A nanobody against Immunity protein 50

A tryptophan on a helix of Immunity protein 50, from Paenibacillaceae, is the landmark of this site, with hydrophobic neighbors and acidic residues close by. All structures and binding changes here are a computer model's predictions, not experimental observations.

Target sequence: MNITIEDNQLVYIYLKNQEKYIYFTGTKSSVKCYFQLDDDNNWVGIRIAKEYSYGGAPLLPEVGQIDYINFEGTVQEDEHNILITFDTYSKVCRELEQDCNLDLIPEGIYGIEIILWLANVDWKKEKIQKYIIVDI

Starting nanobody: QVQLVETGGGLVQAGGSLRLSCAASGNIDGINVMGWFRQAPGKQRELVAAISYGGTTNYADSVKGRFTISRDNTKGSVYLQMNSLKPEDTAVYYCAAALSLGGGLYDEYWGRGTQVTVSS

Backbone model:
């Protein structure tokens, strides 16, 4: 898993290998998600709420495999949520509602985009440092 | 292109209220997030409030409980209701919009700003 953070304005989480894909099959905008924080306000996970059409068909694909060997967390998926934890040691103490955008490929979710204007919380990057490839 | 025009600024006494409006025009269909920023003389520009297309809001701590952001997605307009104004709220207020392009890319659009002056 790789994370880019730009000017405290944009976060992008890569779930699939960046060099493998040159285009998306779709993008889902305004997807409800939740920053999961520990008791020190470290960002330790993300929960994505699943959406269904009127006919009951899922609007989001399955998340698919995380391509990155450095990923030390977990992915859990059920009928209601996609839950991505960034490590196995942290406890979730609270959640903050956010909107995210999802970039989609046939294999699942390629990436998660968060515009930090909606995430103006005093969150800490200590638990995600190993995933950060850009912080400017 | 997206163009943003702020209205509703002015001079008000402390404890008073103002309502800022931002009209968006152009290709507005892709706007994901709109917000209000402010800059006082000699200070850095700061986020005041933001609202998503889906209605999720965020506020600076200094304005929580006093300011309310709202959005009309049909018009691409955003509003800031400012109550219980204080002299420290004196600034130029900017409307801003963010458009996601996918793949970790986005565009920002900014209005020219509107002056808010709160007298003691």
């Amino acid at each position: 898993m790789n994370i880019t953070i730009e000017d405290n304005q944009l976060v992008y989480i890569y779930l699939k290998n960046q060099e493998k894909y040159i285009y998306f099959t779709g993008t889902k905008s305004s997807v409800k998600c939740y920053f999961q924080l520990d008791d020190d306000n470290n960002w330790v996970g993300i929960r994505i709420a699943k959406e269904y059409s009127y006919g009951g068909a899922p609007l989001l694909p399955e998340v698919g495999q995380i391509d990155y060997i450095n990923f030390e967390g977990t992915v859990q998926e059920d009928e209601h949520n996609i839950l991505i934890t960034f490590d196995t040691y942290s406890k979730v103490c609270r959640e903050l509602e956010q909107d995210c955008n999802l970039d989609l490929i046939p294999e699942g979710i390629y990436g998660i985009e968060i515009i930090l204007w909606l995430a103006n919380v005093d969150w800490k990057k200590e638990k995600i440092q190993k995933y950060i490839i850009v912080d400017i | 292109q997206v163009q943003l025009v702020e209205t509703g600024g002015g001079l008000v006494q402390a404890g008073g209220s103002l309502r800022l409006s931002c009209a968006a025009s152009g290709n507005i269909d892709g706007i994901n997030v709109m917000g209000w920023f402010r800059q006082a003389p000699g200070k850095q520009r700061e986020l005041v409030a933001a609202i998503s297309y889906g209605g999720t809001t965020n506020y600076a701590d200094s304005v929580k409980g006093r300011f309310t952001i709202s959005r009309d997605n049909t018009k691409g307009s955003v509003y800031l209701q400012m109550n219980s104004l204080k002299p420290e709220d004196t600034a130029v207020y900017y409307c801003a919009a963010a458009l996601s392009l996918g793949g970790g890319l986005y565009d920002e659009y900014w209005g020219r700003g509107t002056q808010v002056t709160v007298s003691s």

Numbering runs sequentially along each chain rather than by an antibody scheme. The starting design, our first baseline, surrounds the target's W117 with V33, F37, L47, A50, A96, A98 and E108. Its CDR2 hydrogen-bonds to target D99, and its CDR3 to target Q9, D103 and E113. Each round mutates the baseline, the best design so far.

With S to E at position 52 in CDR2 and Y to E at position 106 in CDR3, the nanobody's predicted hold loosens. S52 hydrogen-bonds to target D99; glutamate reaches that residue's backbone but brings two negative charges together, probably at a cost. E106 still touches target L10 but loses the tyrosine's hydrogen bond to Q9.

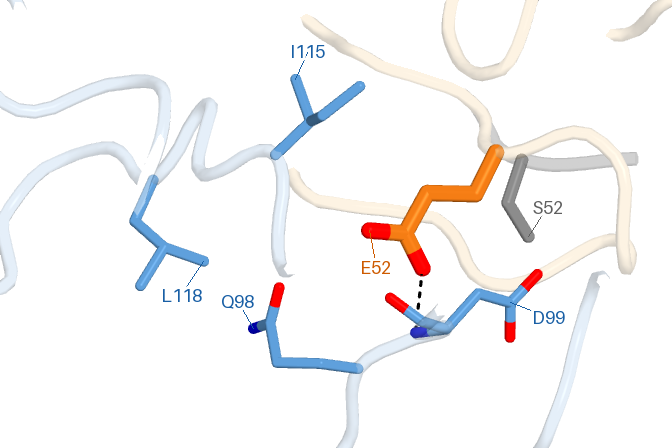
S to E at position 52 near target Q98 and D99, with the old side chain gray, the new one orange and target residues blue. Only one of the repeated predictions is pictured each time, with dashes for its possible hydrogen bonds; the discussion ignores those that don't recur across predictions.

For N to D at position 58 in CDR2 and A to M at position 98 in CDR3, predicted binding holds about level. D58 trades a hydrogen bond to the target backbone at W117 for one at A119, while M98 meets the same I115 and W117 as alanine. The baseline stays.

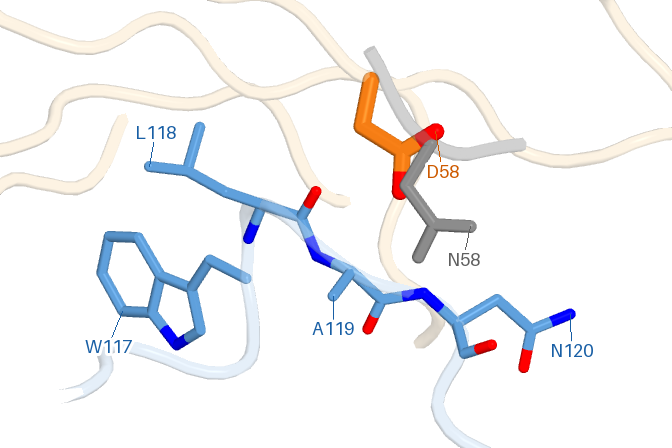
N to D at position 58, with target W117, L118, A119 and N120.

Computationally, a nanobody carrying A to G at position 50, S to I at position 52 and N to G at position 58 binds less well than the baseline. The glycines only graze target W117 and L118, and isoleucine cannot hydrogen-bond to D99. Binder T56 loses its bond to D99 too, so CDR2 is probably less well anchored.

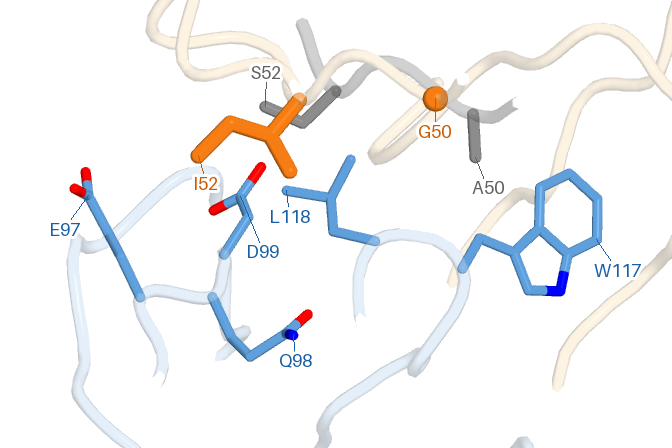
S to I at position 52 and A to G at position 50, with target D99, W117 and L118.

A to L at position 50 and Y to N at position 53, both in CDR2, make for a worse predicted binder. The model cannot place it reliably. A50 lies against target W117, where leucine may not fit, while Y53 only brushes target S30, but the two effects cannot be separated.

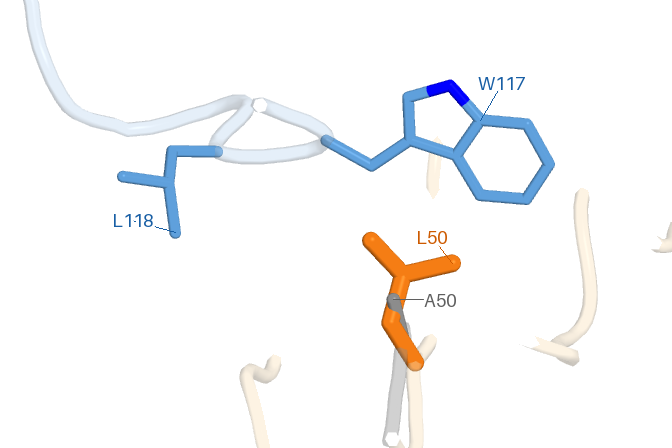
A to L at position 50, beside target W117 and L118.

Given Y to R at position 53, A to R at position 98 and E to I at position 108, the predicted hold tightens greatly. R98 keeps contact with target I115 and W117 and adds a salt bridge to E113; arginine's long stem and charged tip suit a hydrophobic patch bordered by acids. I108, in CDR3, still meets W117, and R53 has no lasting contact. R98 is the likeliest contributor, though it is not isolated. All three carry forward.

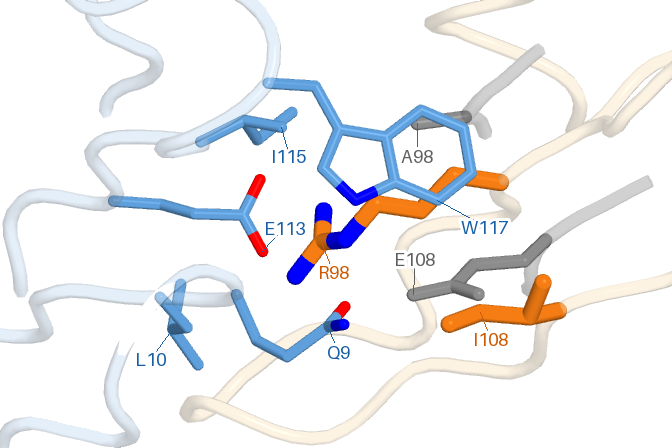
A to R at position 98 and E to I at position 108, with target E113, I115 and W117.

For S to R at position 100 and I to D at position 108, both in CDR3, predicted binding improves. Serine hydrogen-bonds to target E113, whereas arginine forms salt bridges with D103 and E113 and hydrogen-bonds to T27. Binder R98 gains a hydrogen bond to the backbone of target Q9. D108 still touches W117, so that contact does not require a hydrophobic residue. This becomes the baseline.

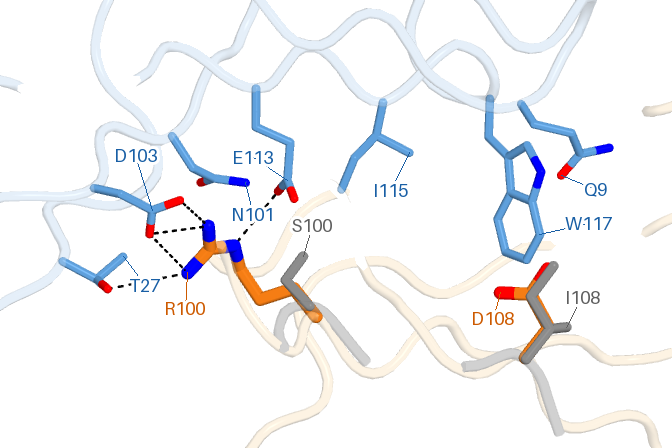
S to R at position 100 and I to D at position 108, with target T27, D103, E113 and W117.

In the model, T to S at position 56 in CDR2 with G to S at position 104 in CDR3 compares unfavorably with the baseline. S56 keeps the hydrogen bond to target D99 but loses threonine's packing. S104 meets target Y12 and hydrogen-bonds to Y14, but binder G103 loses its own backbone bond to Y14, so the new bond may be merely an exchange.

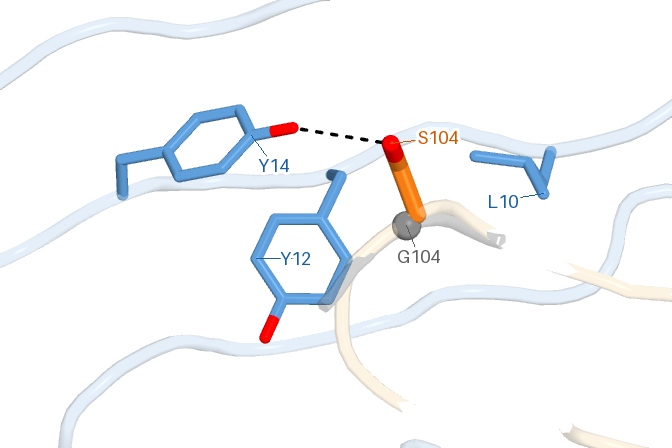
G to S at position 104, with target L10, Y12 and Y14.

R to D at position 98 and G to A at position 104 yield a far worse predicted binder, with no dependable placement. Aspartate is too short to reproduce arginine's reach across target Q9, I115 and W117, and brings negative charge to an acidic site. The added methyl at 104 may also hinder the loop.

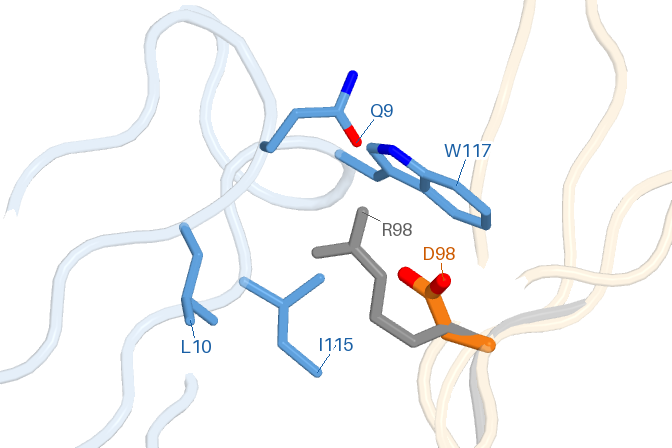
R to D at position 98, laid onto the baseline's pose, with target Q9, I115 and W117.

With V to A at position 33 in CDR1, R to A at position 98 and R to S at position 100, the predicted hold loosens sharply. V33 covers target I115, W117 and L118, whereas alanine only skims the first two. A98 gives up the hydrogen bonds to Q9, and S100 replaces the salt bridges with a hydrogen bond to E113. Any of these losses could contribute.

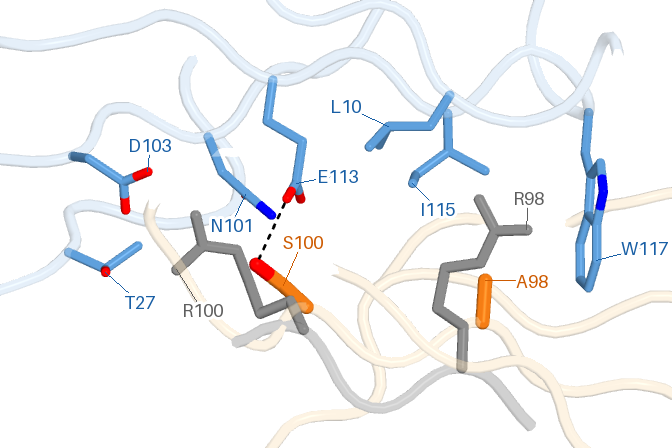
R to A at position 98 and R to S at position 100, with target D103, E113, I115 and W117.

For S to F at position 52 and G to W at position 104, predicted binding worsens greatly. F52 lies against target D99 without serine's hydrogen bond. W104 reaches target T4, E6, Y12 and Y14, yet binder G103 again loses its bond to Y14, and V33 loses target L118. The extra bulk seems to displace useful contacts.

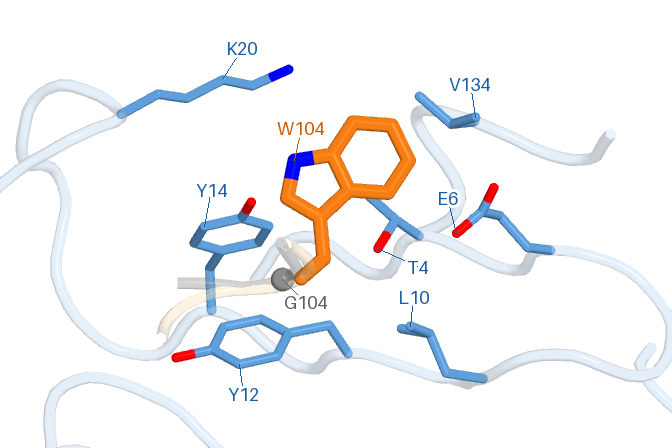
G to W at position 104, with target T4, E6, Y12 and Y14.

Computationally, R to S at position 100 with D to K at position 107 in CDR3 binds better than the baseline. S100 gives up the salt bridges but hydrogen-bonds to target E113, while binder N58 and G103 gain bonds to target N120 and Y12. Neither residue at 107 makes a persistent contact, so contacts explain this only partly; lysine may complement the target's negative charge from a distance. Both mutations are kept.

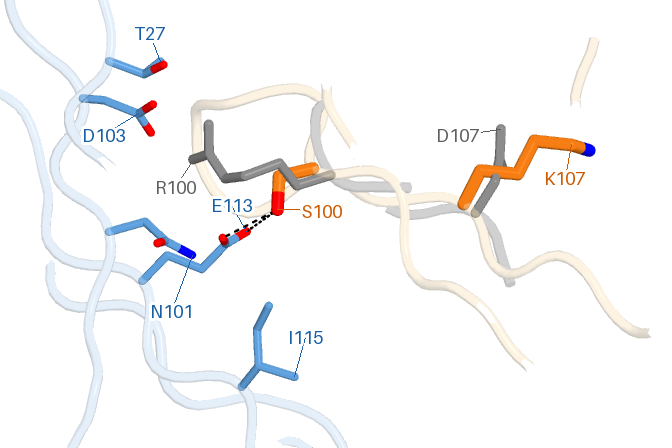
R to S at position 100 and D to K at position 107, with target T27, D103 and E113.

T to S at position 56 and R to G at position 98 make for a much poorer predicted binder. S56 again loses packing against target D99. Glycine abandons the hydrogen bonds to Q9 and the contact with I115, and hardly reaches W117, probably the heavier loss.

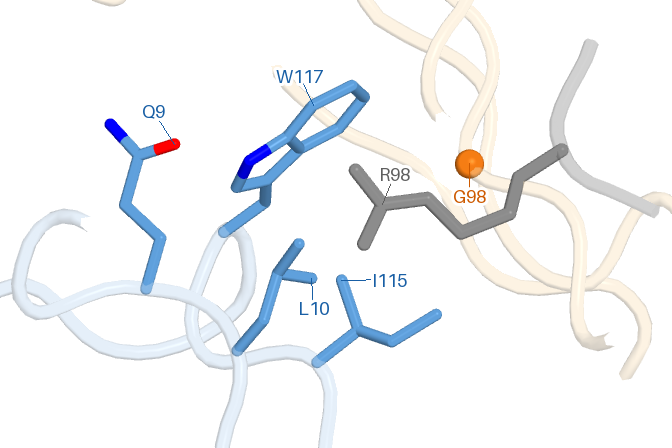
R to G at position 98, with target Q9, I115 and W117.

With N to T at position 58 and R to G at position 98, the predicted hold is far looser, and the model settles on no arrangement. N58 hydrogen-bonds to target N120 and the W117 backbone, which the shorter threonine may not reach, but losing the arginine could be explanation enough.

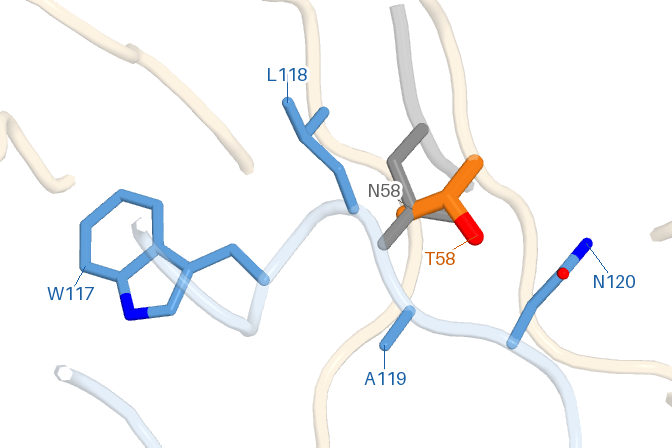
N to T at position 58, with target W117, L118, A119 and N120.

For S to V at position 52 and S to D at position 100, predicted binding falls steeply. Valine retains contact with target L118 but cannot hydrogen-bond to D99. D100 replaces a hydrogen bond to target E113 with likely charge repulsion, and binder R98 loses contact with target I115.

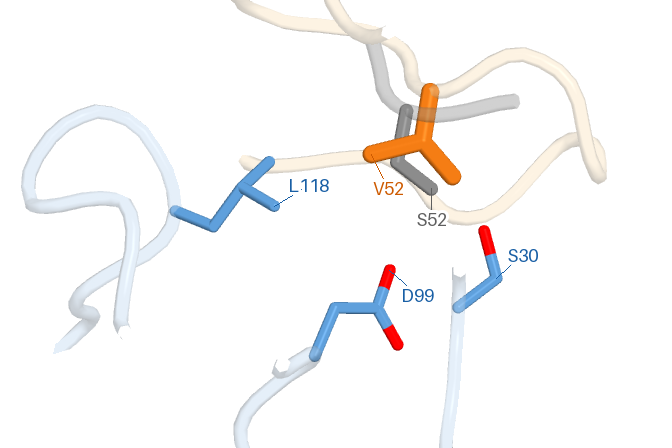
S to V at position 52, with target S30, D99 and L118.

In the model, N to K at position 58, R to G at position 98 and G to F at position 103 in CDR3 bind far less well than the baseline, with no trustworthy placement. G103 hydrogen-bonds through its backbone to target Y12, Y14 and D103, a close approach that phenylalanine could obstruct. With N58 and R98 also gone, the cause remains open.

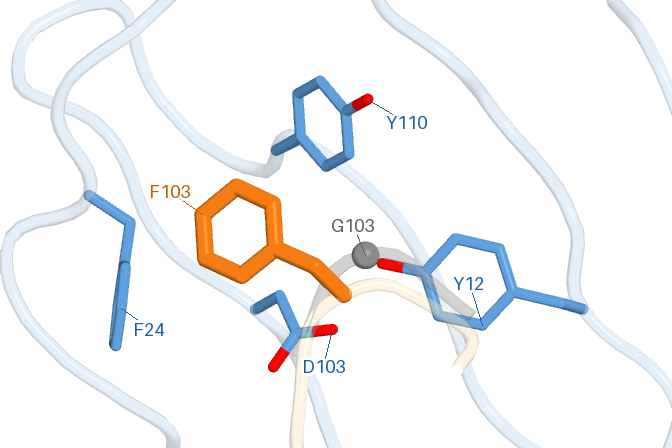
G to F at position 103, with target Y12, F24, D103 and Y110.

The best design is therefore the baseline carrying R53, R98, K107 and D108, with position 100 back at serine. It is predicted to bind far better than the start, through a confidently modelled interface.

Final nanobody: QVQLVETGGGLVQAGGSLRLSCAASGNIDGINVMGWFRQAPGKQRELVAAISRGGTTNYADSVKGRFTISRDNTKGSVYLQMNSLKPEDTAVYYCAARLSLGGGLYKDYWGRGTQVTVSS

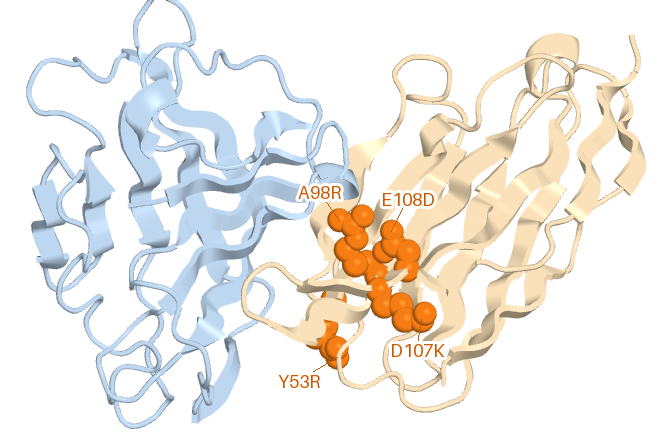
The final complex, with the target pale blue, the nanobody pale orange and side chains that differ from the start as orange spheres.

The predictions favor enclosing target W117 with the binder's hydrophobic V33, F37 and L47 and the small A50 and A96. At binder position 98 they favor arginine, spanning target I115 and W117 and hydrogen-bonding to Q9; every round that removes it fares far worse, though always alongside other mutations.

Around that core, they favor compact polar binder residues: S52 and T56 for target D99, N58 for the W117 backbone and N120, and S100 for E113, where arginine also serves. Glycines at binder positions 103 and 104 appear to let the loop approach target Y12 and Y14, while binder Y106 meets target E6 and L10. The predictions argue against acids at binder positions 52, 98 and 100, against bulk at 50, 52, 103 and 104, and against trimming the side chains that cover the target's tryptophan.